Antibody Fv designs against the Streptococcus HTH-type transcriptional regulator Xre

Target, Xre: MFLLLFLSRLFHKSVDYLLGVDVANNIFTERLVELRKKNDLTQQELADKIGINRGAYSNWENGKREPSFSKLIELSKLLNTTPNYLLGISDA

Starting Fv, with heavy (HC) and light (LC) chains each numbered sequentially: VH: QVQLVQSGSELKKPGASVRISCKASGYTFTDYIMNWVRQAPGQGLEWMGWIDAGTGKPTYAQAFTGRFVFSLDTSVNTAYLQINSLEAGDTAVYYCARTDEQDDNVFAYWGQGTLVTVSS VL: QSALTQPPSASGSPGQSVTISCTGTSSDIRDDNPVSWYQQHPGSAPKLIIYEDSKRASGVPDRFSGSKSGNTASLTVSGLQAEDEADYYCSSGLRGGVDVFGGGTKLTVL

Modelled complex:
Amino acid sequence: MFLLLFLSRLFHKSVDYLLGVDVANNIFTERLVELRKKNDLTQQELADKIGINRGAYSNWENGKREPSFSKLIELSKLLNTTPNYLLGISDA
Amino acid sequence: QVQLVQSGSELKKPGASVRISCKASGYTFTDYIMNWVRQAPGQGLEWMGWIDAGTGKPTYAQAFTGRFVFSLDTSVNTAYLQINSLEAGDTAVYYCARTDEQDDNVFAYWGQGTLVTVSS
Amino acid sequence: QSALTQPPSASGSPGQSVTISCTGTSSDIRDDNPVSWYQQHPGSAPKLIIYEDSKRASGVPDRFSGSKSGNTASLTVSGLQAEDEADYYCSSGLRGGVDVFGGGTKLTVL
């Protein structure tokens, strides 16, 4: 468990990707959208808060790109959640 | 200045293969995504997929998995589209398009297009 | 069928305004995703005119404007000129890291 979590952080890939399953990427994109909307944020507002272009942010929501580890931590703080919740490792 | 210069038109028979080139200049080739877009005669634009010039990893739209192959030669800043086992329905203009500096969904620069005609 | 629906044609007289719509029709389209617009004259490659819903690309006249409300983006061409006669395409990202073009709108200047 910790090794896969460490490798996930090191390679900026979901745990399910490292196991050959892309389920965590789907969960990340849906939870990111859910939490942004729960916080009453537009894509532009969240992109501004995290310091990236809106189009670059939309790539994360659509699964075209993944955030760096440092950006994942920033997202979690801004959205009052954890990296584990965003990545689908935990249900809460 | 960003430029994308594509290879010339092709006339092919069914069952043959074709390779279209897209030579890039005016930017760091490996920093960007190259998209391929098809337009059949009298029809709209159809996104075929993209290749990450930094990693060489292609992504294909569902309709283009199989006979269509994206590749690169980074030593000459060139992206390639190969179409195998050509069919009459492959007759189209094929465009390469580079993404915007920040938004991978914005097609900021376009090649001039390459007409491929597949005829018996 | 494209996940982005455009009317197949639109028309206006010189000096008037025309609005072309682009509506997401798939659950894969997120209603707050950015939309871009492309102009294509016959025999030419497409050209980016609008990105991020409403920002004009370099060199594009300010009579071209874009907006978005809900799941519908709009391109408005005001002060129509003969050279505006072209095909217009919207584009946006889908879930799963792919892109889509609308079916296109042929704009005729009467």
């Amino acid at each position: 468990m910790f090794l896969l979590l460490f490798l996930s952080r090191l390679f900026h890939k979901s745990v399910d990707y490292l196991l050959g399953v892309d389920v965590a990427n789907n969960i990340f994109t849906e939870r990111l959208v859910e939490l942004r909307k729960k916080n009453d944020l537009t894509q532009q507002e969240l992109a501004d808060k995290i310091g990236i272009n809106r189009g670059a942010y939309s790539n994360w929501e659509n699964g075209k790109r993944e955030p760096s580890f440092s950006k994942l931590i920033e997202l979690s703080k801004l959205l009052n959640t954890t990296p584990n919740y965003l990545l689908g490792i935990s249900d809460a | 200045q960003v430029q994308l210069v594509q290879s010339g038109s092709e006339l092919k028979k069914p069952g043959a293969s074709v390779r279209i080139s897209c030579k890039a200049s005016g930017y760091t080739f490996t920093d960007y995504i190259m998209n391929w877009v098809r337009q059949a005669p009298g029809q709209g634009l159809e996104w075929m997929g993209w290749i990450d010039a930094g990693t060489g990893k292609p992504t294909y739209a569902q309709a283009f998995t199989g006979r269509f192959v994206f590749s690169l030669d980074t030593s000459v800043n060139t992206a390639y589209l190969q179409i195998n086992s050509l069919e009459a329905g492959d007759t189209a203009v094929y465009y390469c398009a580079r993404t915007d500096e920040q938004d991978d969904n914005v097609f900021a620069y376009w090649g001039q297009g390459t007409l491929v005609t597949v005829s018996s | 069928q494209s996940a982005l629906t455009q009317p197949p044609s639109a028309s206006g007289s010189p000096g008037q305004s025309v609005t072309i719509s682009c509506t997401g029709t798939s659950s894969d389209i997120r209603d707050d995703n950015p939309v871009s617009w492309y102009q294509q004259h016959p025999g030419s490659a497409p050209k980016l005119i609008i990105y991020e819903d409403s920002k004009r690309a370099s060199g594009v006249p300010d009579r071209f404007s874009g907006s978005k409300s809900g799941n519908t983006a709009s391109l408005t061409v005001s002060g129509l000129q003969a050279e505006d006669e072209a095909d217009y395409y919207c584009s946006s990202g889908l879930r799963g890291g792919v892109d889509v073009f609308g079916g296109g709108t042929k704009l005729t200047v009467l």

All structures and binding effects described here are computed predictions, not measurements.

Candidate 1 makes LC R30G and LC G97Y in the starting design, which is the first template. LC Arg30 (CDR-L1) rests against target Val33 and hydrogen-bonds to Glu61 and Asn62, while LC Gly97 (CDR-L3) pairs backbone to backbone with target Asn62. The candidate ranks much lower and is dropped. No reliable binding arrangement emerges. Glycine cannot replace the arginine's side-chain bonds, and tyrosine may strain a loop that needs glycine's flexibility.

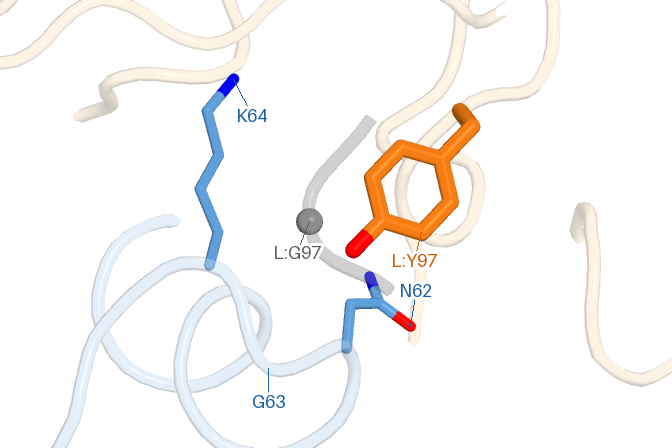
LC G97Y near target Asn62, Gly63 and Lys64, with the old side chain gray, the new one orange and target residues blue. Dashes in these pictures mark polar contacts in a single prediction; the discussion ignores those that don't recur across predictions.

Candidate 2 combines HC D103Y with LC R30Y. HC Asp103 (CDR-H3) lies against target Gly55, and LC Arg30 touches target Val33, Glu61 and Asn62. Predicted affinity is far lower, so the template stays. The Fv cannot be placed with confidence. Either ring might crowd a site suited to a slimmer, charged side chain.

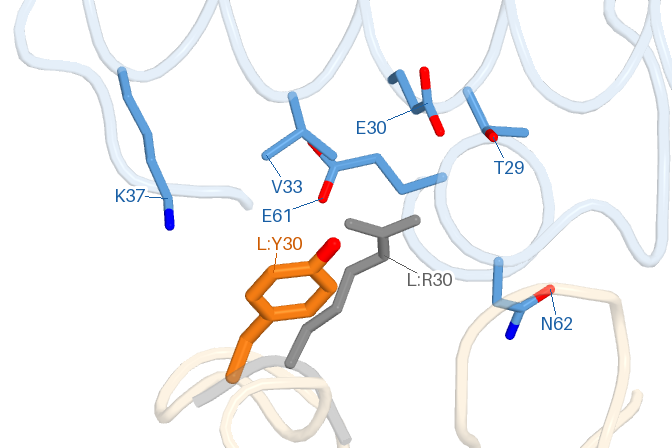
LC R30Y among target Glu30, Val33, Glu61 and Asn62.

Candidate 3 alters CDR-L1 with LC D32S and LC P34Y. LC Asp32 forms a salt bridge with target Arg36 and a backbone hydrogen bond to Arg54, and LC Pro34 sits against target Arg54 and Ser58. The pair is predicted to impair binding severely and is discarded. With no dependable complex to inspect, both the missing charge and the added bulk are possible causes.

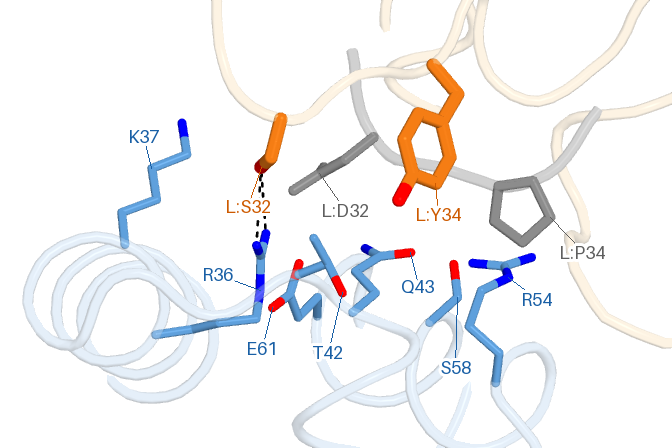
LC D32S and LC P34Y near target Arg36, Arg54 and Ser58.

Candidate 4 introduces HC I33L and HC P58L. HC Ile33 (CDR-H1) leans on target Arg65, whereas HC Pro58 (CDR-H2) makes no lasting contact with Xre. This design is predicted to bind more tightly and becomes the template. HC Leu33 only grazes target Lys64 and Arg65, and HC Leu58 stays clear. LC Asp32 moves away from the like-charged target Glu61, but LC Asn33 and LC Arg95 lose bonds to target Asn62 and Glu30, respectively. The contacts offer no clear explanation for the gain.

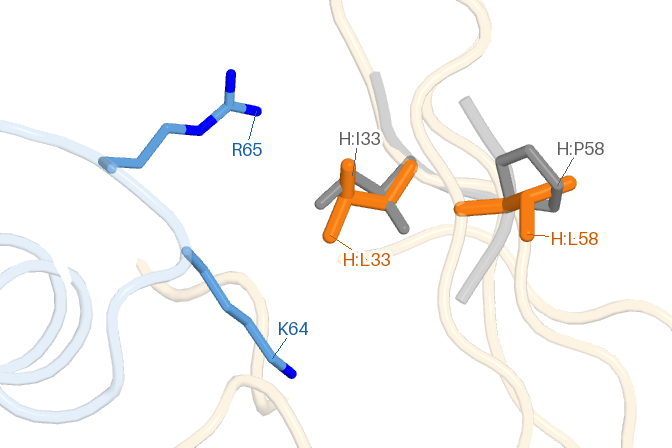
HC I33L and HC P58L, shown with target Lys64 and Arg65.

Candidate 5 pairs HC L33D with HC D103S. HC Leu33 brushes target Lys64 and Arg65, and HC Asp103 lies against target Gly55. It ranks lower and is not kept. HC Asp33 and HC Asp52 both gain salt bridges to target Arg65, but HC Ser103 makes only faint contact, and HC Gln102 and HC Asp104 let go of target Asn59. The looser hold of CDR-H3 may outweigh the new charge pairs.

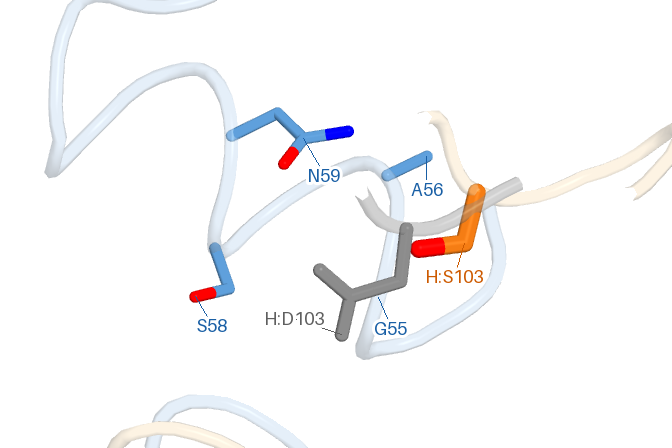
HC D103S near target Gly55, Ala56, Ser58 and Asn59.

Candidate 6 carries HC N105Q and LC L94N. HC Asn105 (CDR-H3) rests against target Lys64 and hydrogen-bonds to it, while LC Leu94 (CDR-L3) skims target Asn62. Predicted affinity is much lower, and both changes are set aside. The binding geometry is unresolved. Glutamine may hold its amide too far out, or a polar residue at LC 94 may unsettle that loop.

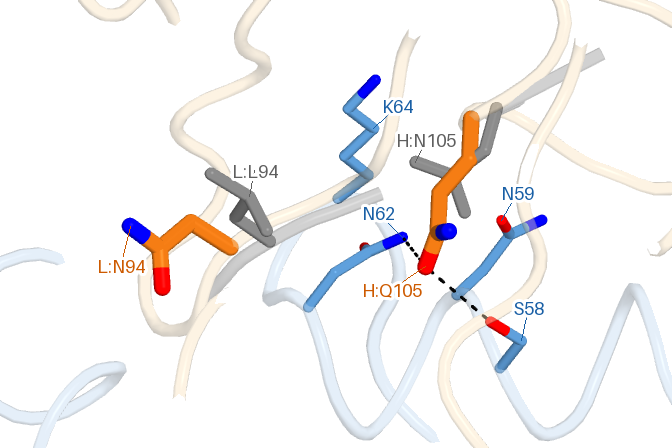
HC N105Q and LC L94N near target Asn59, Asn62 and Lys64.

Candidate 7 changes CDR-H3 with HC Q102H and HC N105L. HC Gln102 contacts target Asn53 and bonds through its backbone to Asn59, and HC Asn105 bonds to target Lys64. The template is retained, as the candidate ranks far lower. No trustworthy complex is obtained. Leucine's inability to form side-chain hydrogen bonds is a plausible cause, though the changes are not separated.

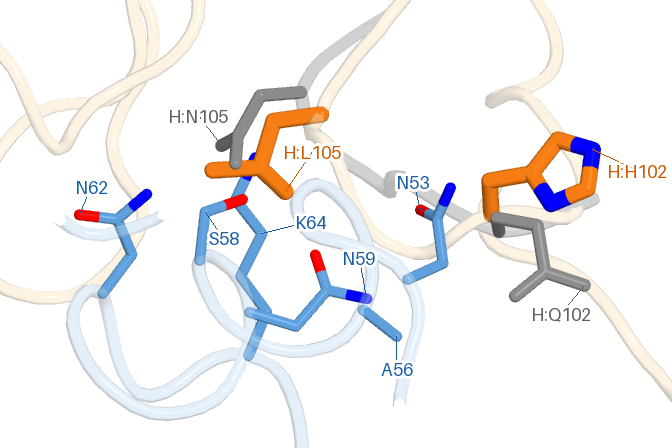
HC Q102H and HC N105L near target Asn53, Asn59 and Lys64.

Candidate 8 makes HC L33V and LC D32G. HC Leu33 lightly touches target Lys64 and Arg65, while LC Asp32 now hydrogen-bonds to target Gln43 and forms a salt bridge with Arg54. The design is predicted to bind more weakly and is dropped. HC Val33 grazes target Arg65, and LC Gly32 keeps only a backbone bond to target Arg54. HC Gln102 and HC Asp104 again release target Asn59, although HC Asn105 gains a bond to it. Removing an acid from basic surroundings probably contributes.

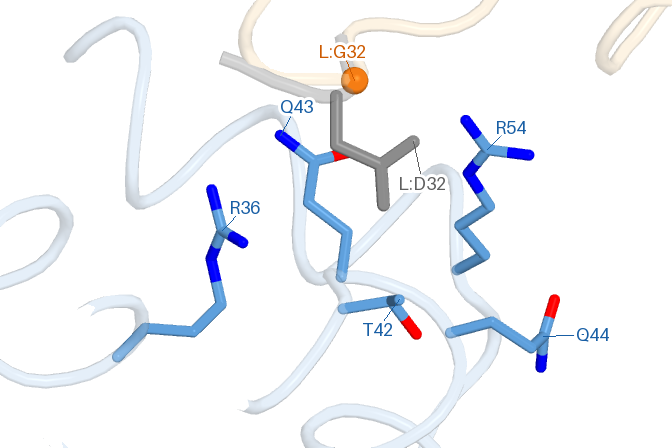
LC D32G near target Arg36, Gln43 and Arg54.

Candidate 9 has a single change, LC P34R, at the proline lying against target Arg54 and Ser58. It is predicted to improve binding greatly and becomes the template. LC Arg34 lies against target Arg54 despite their shared positive charge. Elsewhere, HC Asp103 gains a salt bridge to target Arg54, HC Asp104 a hydrogen bond to target Asn59, and HC Lys57 a bond to the backbone of target Gly63, while LC Asp32 loses its backbone bonds. Arginines can stack when nearby acids offset their charge, so the benefit may come from such stacking and a better-seated heavy chain.

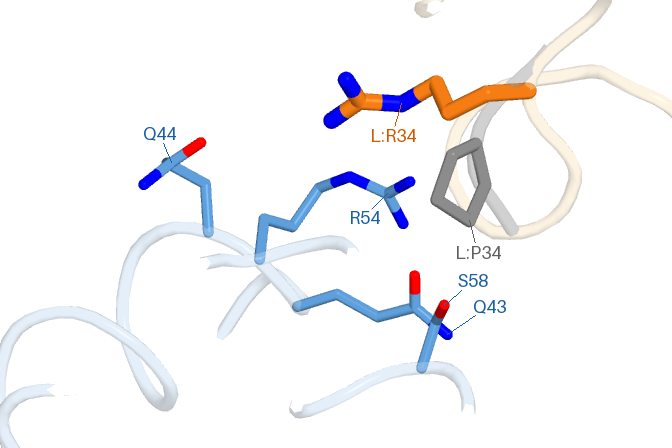
LC P34R near target Gln43, Gln44, Arg54 and Ser58.

Candidate 10 combines LC R34E with LC R95P. Both arginines sit near positive charges, LC Arg34 against target Arg54 and LC Arg95 (CDR-L3) close to target Lys37. The candidate ranks much lower, leaving the template in place. Although the changes remove apparent repulsion, the Fv finds no convincing position. Glutamate may not substitute for arginine's stacking, or proline may distort CDR-L3.

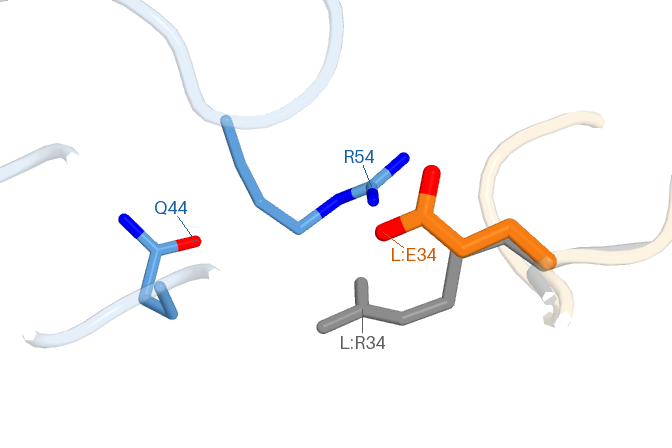
LC R34E beside target Gln44 and Arg54.

Candidate 11 introduces HC L33D and HC D103V. HC Leu33 now rests against target Lys64, and HC Asp103 pairs with target Arg54 while touching Gly55. The changes are predicted to impair binding sharply and are not kept. The complex is too uncertain to interpret, but valine cannot make the salt bridge, and aspartate offers less nonpolar surface than leucine.

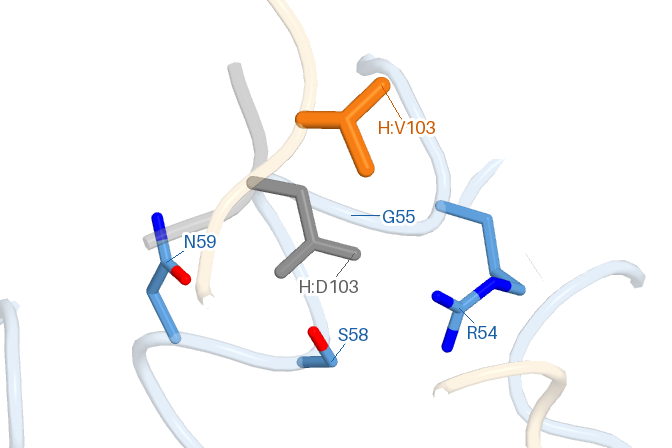
HC D103V near target Arg54, Gly55, Ser58 and Asn59.

Candidate 12 tests LC E52Y alone. LC Glu52 (CDR-L2) lies against target Arg54 and forms a salt bridge with it. Predicted affinity is far lower, and the glutamate stays. LC Tyr52 has no persistent contact, and the Fv shifts, gaining heavy-chain contacts with target Arg65 and Glu66 while HC Asp103 leaves target Arg54 and Gly55. The acid appears to help anchor this side of the interface.

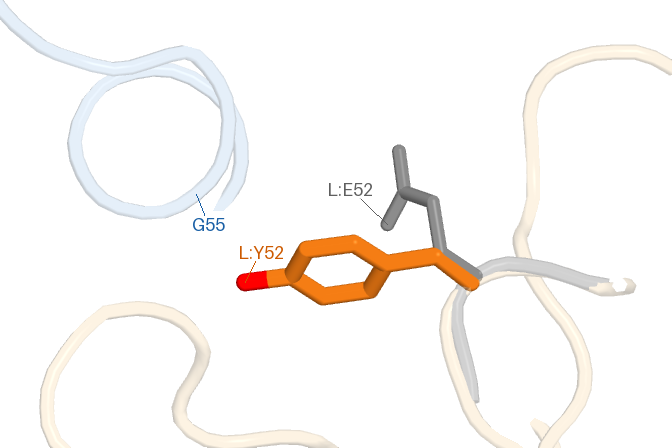
LC E52Y, shown with target Gly55.

Candidate 13 makes LC D99Y in CDR-L3, where the aspartate forms a salt bridge with target Lys64. It is predicted to bind much more weakly and is discarded. LC Tyr99 only brushes that lysine. A new hydrogen bond from HC Gln102 to target Asn53 apparently cannot make up for the lost charge pair.

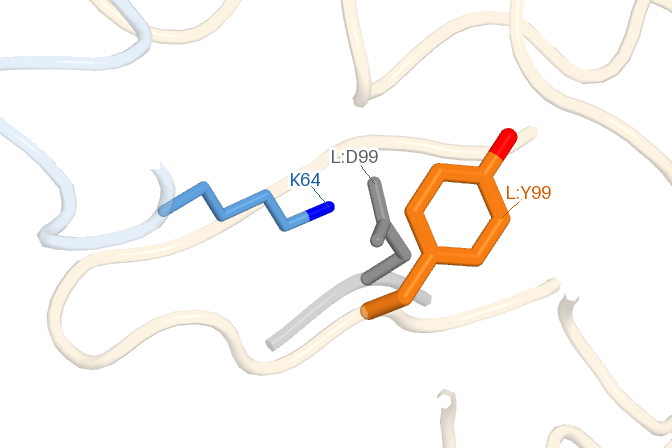
LC D99Y beside target Lys64.

Candidate 14 carries LC R34H and LC L94I. LC Arg34 lies against target Arg54, and LC Leu94 skims target Asn62. This design ranks far lower and is set aside. LC His34 still touches target Arg54 and adds a hydrogen bond to it, LC Ile94 remains marginal, and further bonds appear elsewhere. These contacts do not explain the loss, and either change could be responsible.

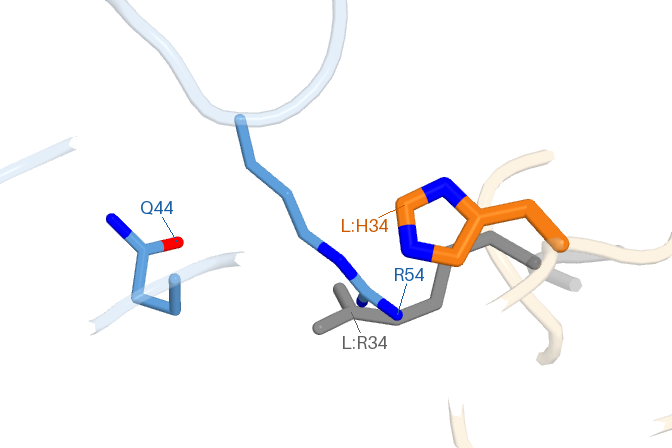
LC R34H beside target Gln44 and Arg54.

Candidate 15 pairs HC D52N with HC Q102H. HC Asp52 (CDR-H2) now only grazes target Arg65, while HC Gln102 contacts target Asn53 and bonds through its backbone to Asn59. Predicted affinity is higher, and this becomes the template. Both new residues keep the old contacts, so the source of the gain is unclear. Histidine is evidently tolerated at HC 102 here, which casts more suspicion on HC N105L in candidate 7.

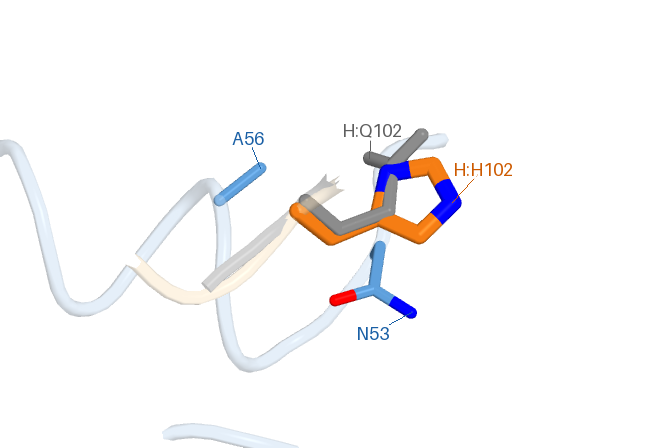
HC Q102H near target Asn53 and Ala56.

Candidate 16 makes only LC E52Q, at the glutamate paired with target Arg54. The change is predicted to impair binding and is not kept. LC Gln52 makes just glancing contact with target Asn53, Arg54 and Gly55. Because glutamine is nearly the same shape as glutamate, the charge itself seems to matter, consistent with the tyrosine result.

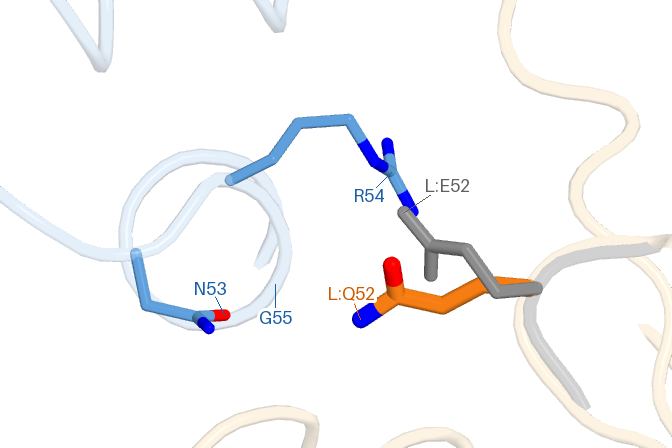
LC E52Q near target Asn53, Arg54 and Gly55.

Candidate 17 combines HC L33V with LC D32N. HC Leu33 rests against target Lys64, and LC Asp32 forms salt bridges with target Arg36 and Lys37, touches Gln43 and sits near Glu61. It ranks lower, so the template stands. HC Val33 only brushes target Arg65, and LC Asn32 lies against target Thr42 and Gln43 without the salt bridges. These losses probably outweigh a new bond from HC Asn52 to the backbone of target Lys64.

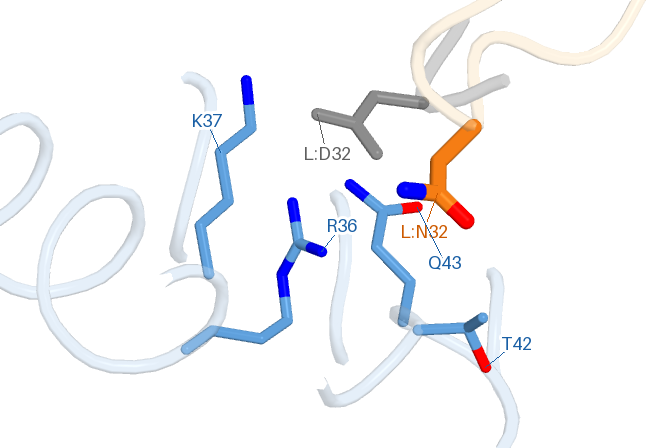
LC D32N near target Arg36, Lys37, Thr42 and Gln43.

The best design overall is candidate 15, carrying HC I33L, D52N, P58L and Q102H together with LC P34R. It ranks far higher than the starting Fv, and its interface is modelled with confidence.

Final Fv: VH: QVQLVQSGSELKKPGASVRISCKASGYTFTDYLMNWVRQAPGQGLEWMGWINAGTGKLTYAQAFTGRFVFSLDTSVNTAYLQINSLEAGDTAVYYCARTDEHDDNVFAYWGQGTLVTVSS VL: QSALTQPPSASGSPGQSVTISCTGTSSDIRDDNRVSWYQQHPGSAPKLIIYEDSKRASGVPDRFSGSKSGNTASLTVSGLQAEDEADYYCSSGLRGGVDVFGGGTKLTVL

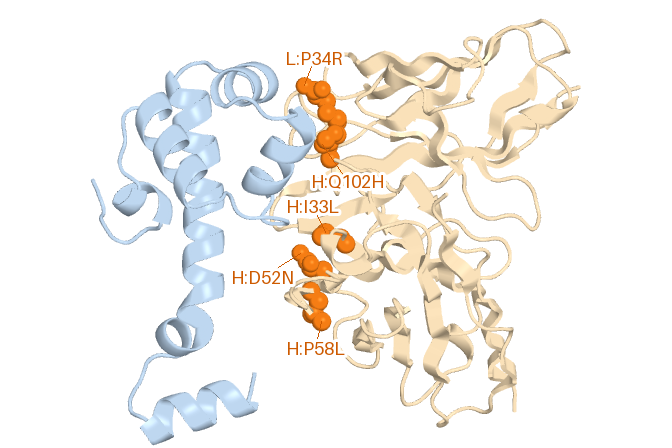
The whole final complex, with the target pale blue, the binder pale orange and side chains that differ from the start as orange spheres.

The predictions favor a binder that meets Xre's basic side chains with well-placed acids. The clearest cases are LC Glu52 at target Arg54 and LC Asp99 at target Lys64, where single changes lower predicted affinity. LC Asp32 at target Arg36 and Lys37, and HC Asp103 at target Arg54, also look worth keeping, though they are only changed alongside other residues. HC Asp104, never varied, ties together target Asn59, Lys64 and Arg65.

Charge matching is not the whole story, since the predictions strongly favor arginine over proline at LC 34, right against target Arg54. They also support leucine at HC 33 against target Lys64, histidine at HC 102 against target Asn53, and asparagine at HC 105 and glycine at LC 97 bonding to target Asn62, although none of these is isolated. The changes to avoid are those that neutralize the anchoring acids, put tyrosine in place of charged contact residues, or gain a salt bridge to target Arg65 while loosening the hold of CDR-H3 on target Asn59.